The target was a Mug135-like C-terminal domain-containing protein from the fungus Piloderma croceum, possibly represented here by a single domain. Its binding site was largely helical, a stretch of aromatic and aliphatic side chains bordered by polar and charged ones.

Target sequence: MADLAPAIPPVPRPPLNNIINLPPLPENPPVSKNVVEGYRYKEDMAVAHEAGLVSDDHLANAFTYQLNLVQARASTDAAPAWFHVAMQQLLDPIKQRLDRLTALSTQTARLSAVSYNLQAASGTARDFEIVPFRDGSDPTSAPHELCPLLNSAVITALTPQESRDYYRGYYAAGGNLPAMDRRLELIRAAVGCKYT

Starting minibinder, 77 residues: SSRIRELIRELERFAEDMDDPYIQGMLEFFIVVADFIDDDDDEEFERLFRRFIRNFIREAESEGYPELARVLRRFLR

Folding the sequences together gives this model.
């Protein structure tokens, strides 16, 4: 009977970090063991964050994972209607706070990388830092796996497909795509490259 | 705070021993949300959370878990 419910997307695990091991892959829908594993991961991350070993972004992702597990599990028909209403009412503001924290952390990381790159002489004196995309993801990591924009020459040599992928990560996922010359100009601006 | 963390630990012990999936789901959700009440004062959020606690206390008493209800009442203080 539970199999008749609408399909629920699997809960993705948190992003990798170098400090705290990821929890095991959850079942779909999650079982009680998965919720406990998510809680433990969040507690470990909170301790690491207090020690200064992980970023605000890592901690927010751990909380988001825990909330997603609980929400996915509570989608069953076992709970009373007042509980489902209360769950939605309480989760919405929490997720909004976590989204805002993640956005601020991402903005700070992007501005820091851009500031570093502005001082790197178009990447000739030292390689550019990787500038995270708007969603906080690393362009050079899965699923993107783009070549790193280490200097001005790499940006000039982007293929049309790479330039589209970089532009969409830095500016807008949809909408009008500028012509190639304008795309490259905007990519340079997004990463803090002063010159062609 | 240390007081709220001790209350959460008491609830975790109930969750480990709870074999009633009806109550366990609410308890799992409560523990996650309670962890967040240390962040900020938000009058709307606190009102919603207190309403949830009151409803959960009624469910715990109705389902035969008066000790759980007693712990939950301490969050209202």
């Amino acid at each position: 009977m539970a199999d008749l419910a609408p399909a629920i997307p699997p809960v993705p695990r948190p992003p990798l970090n170098n400090i705290i091991n990821l929890p095991p892959l959850p079942e779909n829908p999650p079982v009680s063991k998965n919720v406990v594993e998510g809680y433990r991961y969040k507690e470990d991350m909170a301790v690491a964050h207090e020690a200064g070993l992980v970023s605000d972004d890592h901690l927010a992702n751990a909380f988001t994972y825990q909330l997603n597990l609980v929400q996915a599990r509570a989608s069953t028909d076992a709970a009373p209607a007042w509980f489902h209403v209360a769950m939605q009412q309480l989760l919405d503001p929490i997720k909004q706070r976590l989204d805002r924290l993640t956005a601020l952390s991402t903005q700070t990381a992007r501005l820091s990388a851009v500031s570093y790159n502005l001082q790197a002489a178009s990447g000739t004196a030292r390689d550019f830092e990787i500038v995270p995309f708007r969603d906080g993801s690393d362009p050079t990591s899965a699923p993107h796996e783009l070549c790193p924009l280490l200097n001005s020459a790499v940006i000039t040599a982007l293929t049309p497909q790479e330039s589209r992928d970089y532009y969409r990560g830095y500016y807008a996922a949809g909408g009008n795509l500028p012509a190639m010359d304008r795309r490259l100009e905007l990519i340079r601006a997004a990463v803090g490259c002063k010159y062609t | 705070s240390s007081r709220i963390r001790e209350l959460i630990r008491e609830l975790e012990r109930f969750a480990e021993d709870m074999d009633d999936p009806y109550i366990q789901g609410m308890l799992e959700f409560f523990i996650v949300v309670a962890d967040f009440i240390d962040d900020d004062d938000d009058e709307e959020f606190e009102r919603l959370f207190r309403r949830f606690i009151r409803n959960f206390i009624r469910e715990a008493e109705s389902e035969g878990y008066p000790e759980l209800a007693r712990v939950l009442r301490r969050f209202l203080r």

The binder's second helix lay along the site, reaching target residues Phe63, Val70, Phe83 and Ile94. Its third helix covered the target from Trp82 to Ile94, while its first met the target's Tyr39. All structures and outcomes described here were computed, and none was measured. Each variant was compared with the incumbent, the best design up to that point.

The first mutation, N55D, replaced an asparagine on the binder's third helix that rested against the target's Trp82. Against the incumbent, it was predicted to win on binding, and it was carried forward. Aspartate kept the same contact, while the target's Leu90 exchanged binder Phe49 for Val33 as a partner. These contacts did not readily explain the gain.

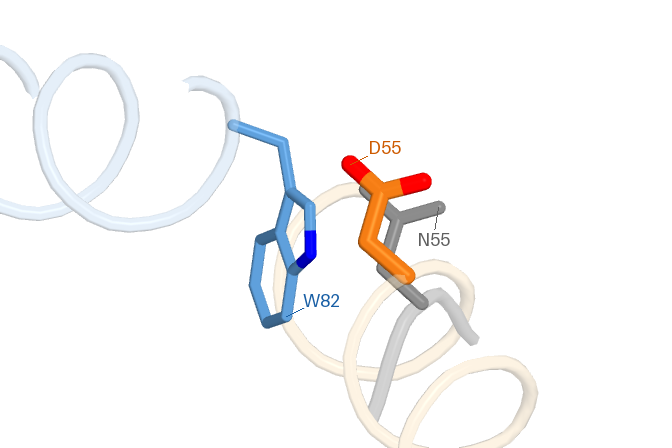
N55D is shown with the old side chain in gray, the new one in orange and the target's Trp82 in blue. Here and below, any dashes link polar atoms that lie close in one sampled model; the description keeps to bonds found in a majority of the models.

F36D changed a second-helix phenylalanine that nestled among the target's Phe63, Ile94 and Leu98 and made a backbone hydrogen bond to its Arg97. The binder carrying it underperformed the incumbent in modelled binding. Aspartate formed a salt bridge with Arg97 but gave up the nonpolar contacts, suggesting that an ion pair could not repay the loss of a ring covering this hydrophobic patch.

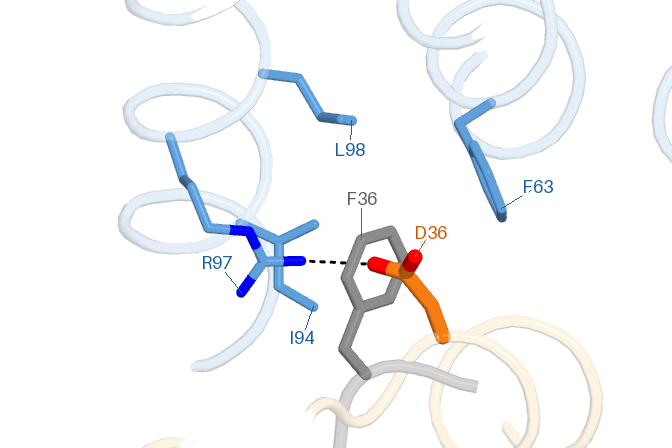
F36D is shown with target residues Phe63, Ile94, Arg97 and Leu98.

On the same helix, E28G replaced a glutamate that paired with the target's Arg73, hydrogen-bonded to its Ser32 and lay against its Val35. Under this mutation, predicted affinity went down. Glycine only grazed the target's Tyr39 and Val70, and the first helix's contacts shifted. Losing the polar interactions probably mattered, as may glycine's tendency to destabilize helices.

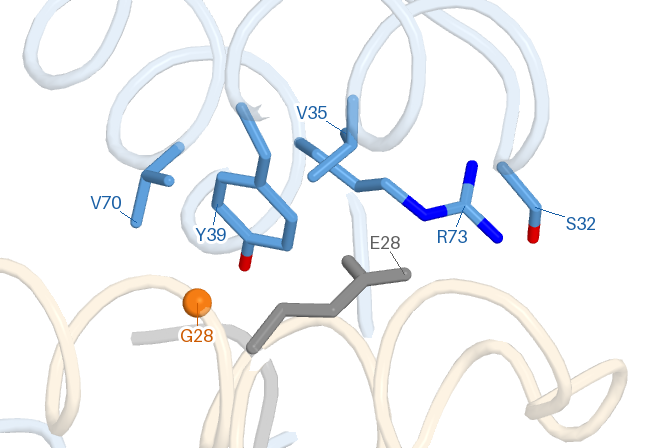
E28G is shown with target residues Ser32, Val35, Tyr39, Val70 and Arg73.

E59K reversed the charge of a third-helix glutamate that both touched and hydrogen-bonded to the target's Trp82. The computed consequence was greatly weakened binding. The variant could not be placed reliably on the target, so its contacts were unknown. One plausible cause was that lysine, unlike glutamate, cannot accept a hydrogen bond from the indole NH.

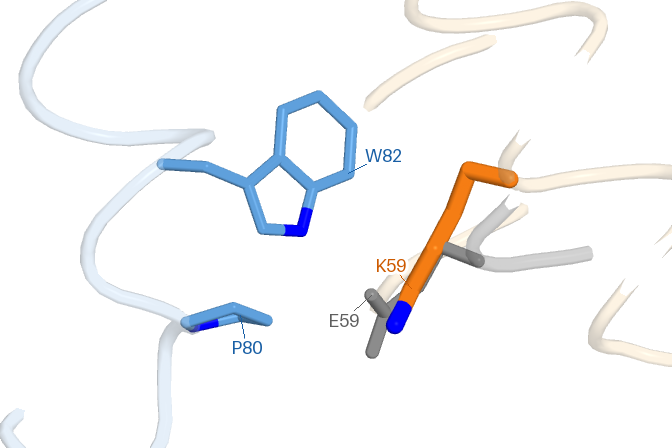
E59K is shown with target residues Pro80 and Trp82.

E28L put a hydrophobic side chain in place of the binder glutamate that engaged the target's Ser32, Val35 and Arg73. Expected affinity after this mutation was reduced. Leucine retained only the Val35 contact. Because leucine suits helices well, the deficit it shared with glycine pointed to the missing carboxylate more than to backbone flexibility.

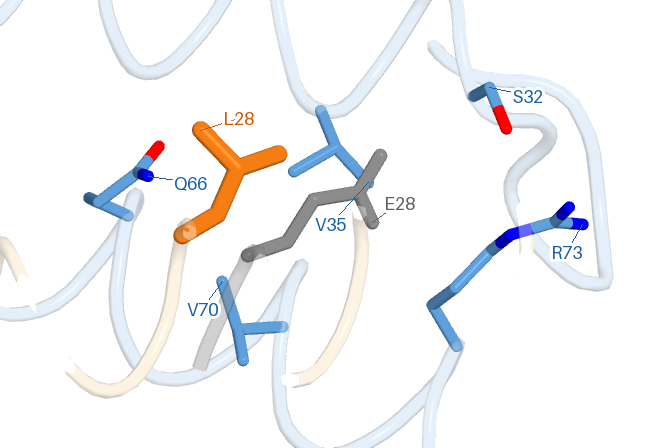
E28L is shown with target residues Ser32, Val35, Gln66, Val70 and Arg73.

E59I substituted a branched hydrocarbon for the binder glutamate bonded to the target's Trp82. The modelled interface was plausibly far less stable. Isoleucine still touched the indole but made no hydrogen bond, and binder Phe52 lost its own contact with that ring amid other rearrangements. Together with the lysine variant, this suggested that the position needed a hydrogen-bond acceptor.

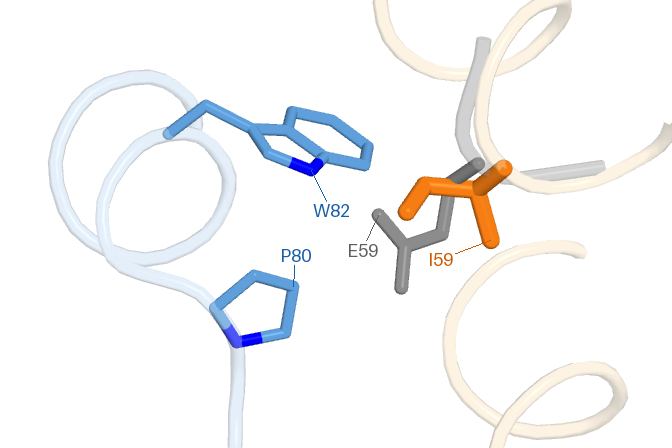
E59I is shown with target residues Pro80 and Trp82.

L48K introduced a charge where a third-helix leucine leaned on the target's Gln89 and Leu90. It was predicted to tie with the incumbent on binding and was not kept. Lysine merely brushed both residues, and binder Phe49 replaced Val33 against Leu90. Close packing by this leucine therefore seemed dispensable.

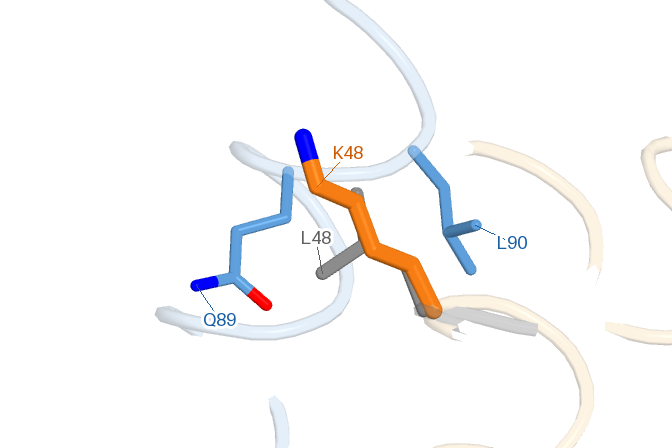
L48K is shown with target residues Gln89 and Leu90.

On the binder's first helix, E12R replaced a glutamate that lay against the target's Tyr39 and hydrogen-bonded to it. This variant roughly matched the incumbent in computed binding and was set aside. Arginine preserved the packing without the hydrogen bond, implying that neither that bond nor the negative charge was essential.

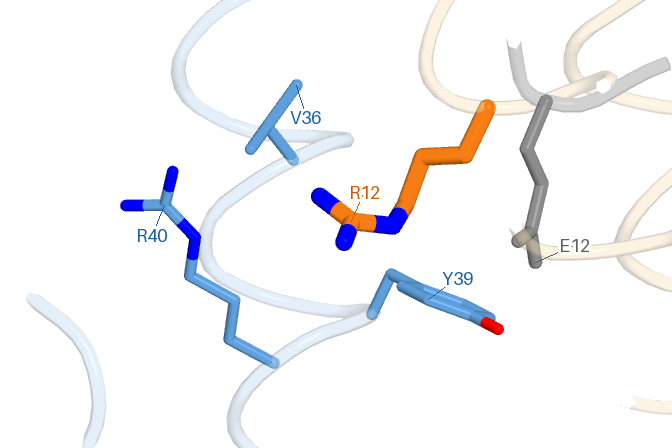
E12R is shown with target residues Val36, Tyr39 and Arg40.

E12H exchanged the same glutamate, the partner of the target's Tyr39, for histidine. Predicted affinity went up, and the variant became the incumbent, with N55D retained. Histidine sat against Tyr39 without a hydrogen bond, while binder Ile8, Glu16 and Phe36 gained packing against target Tyr39, Val36 and Arg97, respectively. A compact aromatic ring may have fitted the tyrosine better than either flexible charged chain, letting other residues settle closer.

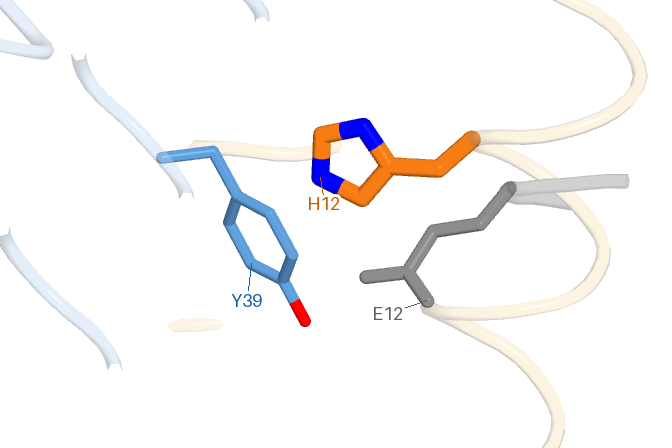
E12H is shown with target residue Tyr39.

G25N added a side chain at a second-helix position that had no consistent contact with the target. The predicted result was preserved binding, and glycine stayed. Asparagine hydrogen-bonded to the target's Arg73 and Asp77, and binder Glu16 gained a salt bridge to target Arg40. Such polar contacts may only have repaid the cost of displacing water.

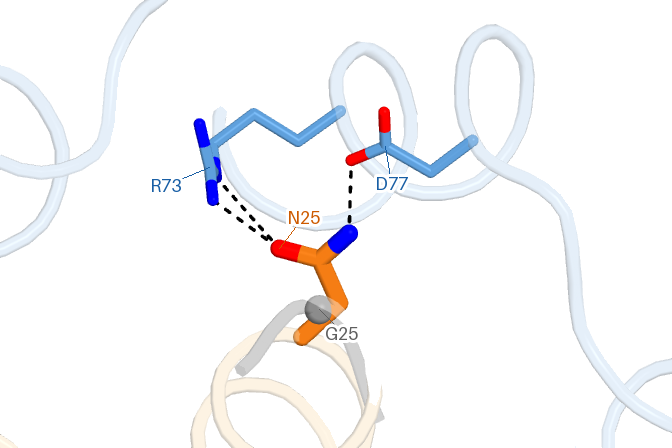
G25N is shown with target residues Arg73 and Asp77.

V32Y enlarged a second-helix valine that touched the target's Gln66, Leu67 and Val70. Modelled affinity improved, and the mutation joined N55D and E12H in the incumbent. Tyrosine kept those partners, extended to the target's Phe63 and Ile94, and hydrogen-bonded to the Phe63 backbone. It probably filled space that valine had left open while satisfying its own hydroxyl. The gain came even though binder Glu28 lost its hydrogen bond to target Ser32, hinting that Arg73 was that glutamate's more important partner.

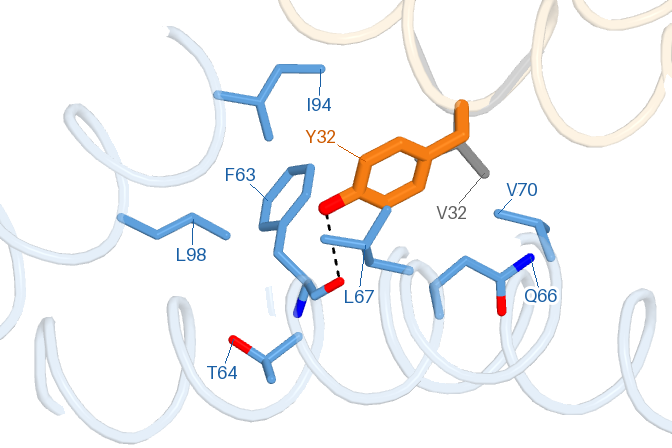
V32Y is shown with target residues including Phe63, Gln66, Leu67, Val70 and Ile94.

D55Q replaced the binder aspartate beside the target's Trp82 with a longer, neutral amide. The computed interface was plausibly as stable as before, and the incumbent stood. Glutamine maintained the tryptophan contact, which argued against charge alone as the reason for aspartate's earlier advantage over asparagine.

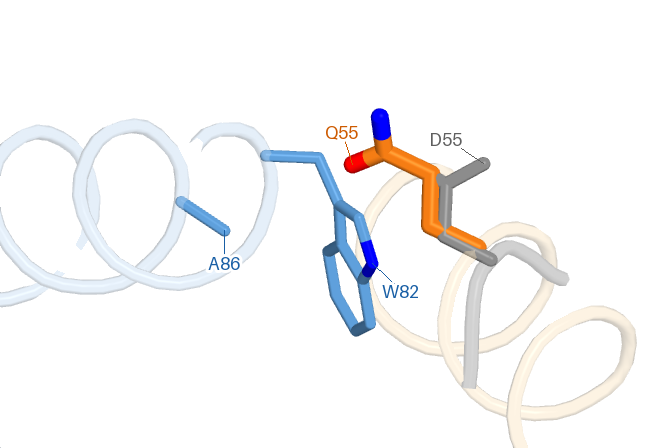
D55Q is shown with target residues Trp82 and Ala86.

D55E lengthened that same neighbor of the target's Trp82 while keeping its charge. In the prediction, it likely tied with the incumbent on binding, so aspartate remained. Glutamate also rested on the indole. Since every residue tried here made that contact, the contacts left asparagine's poorer showing unexplained.

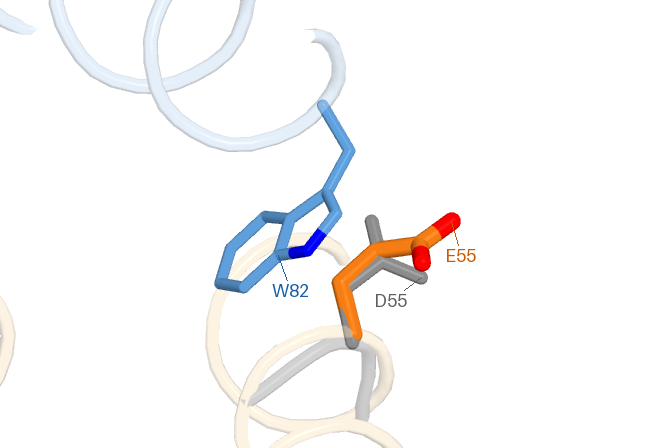
D55E is shown with target residue Trp82.

F52Y added a hydroxyl to a third-helix ring surrounded by the target's Trp82, Phe83, Ala86 and Leu90. The resulting binder was expected to match the incumbent in binding and was not adopted. Tyrosine kept Ala86 and Leu90 and hydrogen-bonded to the target's Gln89, while binder Phe30 took over the contacts with Trp82 and Phe83. Gains and losses apparently balanced.

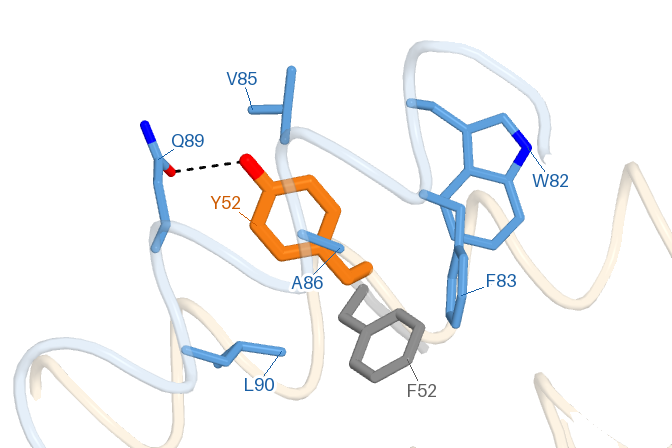
F52Y is shown with target residues Trp82, Phe83, Val85, Ala86, Gln89 and Leu90.

E16D shortened a first-helix glutamate that lay against the target's Val36. Under this mutation, predicted affinity held steady, and the incumbent was retained. Aspartate scarcely reached the valine, suggesting that this contact contributed little.

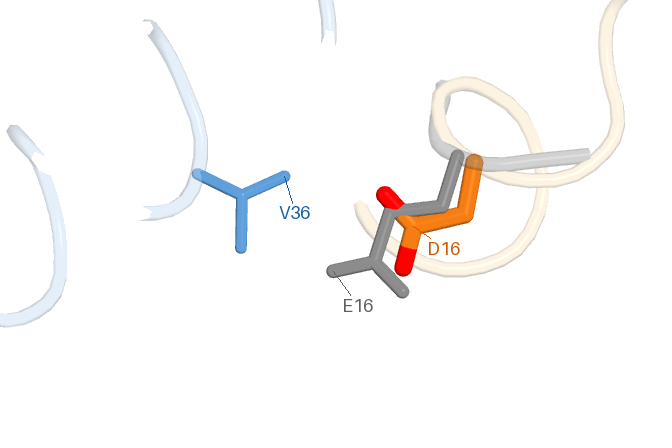
E16D is shown with target residue Val36.

The best design overall combined E12H, V32Y and N55D. It was predicted to bind far better than the starting design, and its interface was modelled with confidence.

Final sequence: SSRIRELIRELHRFAEDMDDPYIQGMLEFFIYVADFIDDDDDEEFERLFRRFIRDFIREAESEGYPELARVLRRFLR

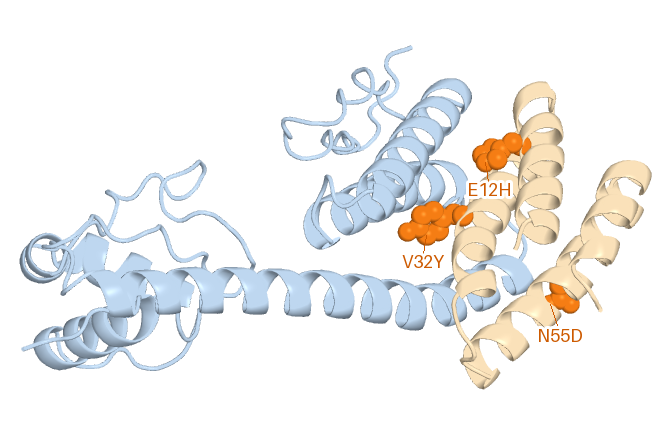
The final complex is shown with the target in pale blue, the binder in pale orange and the side chains changed by E12H, V32Y and N55D as orange spheres.

The predictions favored a binder that covered the target's hydrophobic surface with large side chains from its second and third helices. Binder position 32 preferred tyrosine to valine, reaching both the side chain and backbone of target Phe63, and position 36 was best left as a nonpolar ring. Binder Met26, Phe29 and Phe45 also lined this surface but were never varied, while position 52 accepted phenylalanine or tyrosine. Around this core, the models favored binder Glu28 against target Arg73, binder Glu59 hydrogen-bonded to target Trp82, and binder His12 against target Tyr39. Aspartate, glutamate and glutamine served comparably at binder position 55, and positions 16, 25 and 48 tolerated the one substitution each received. The changes to avoid, by these predictions, were a small charged residue at binder position 36, loss of the carboxylate at 28 and, above all, a side chain at 59 unable to accept the tryptophan's hydrogen bond.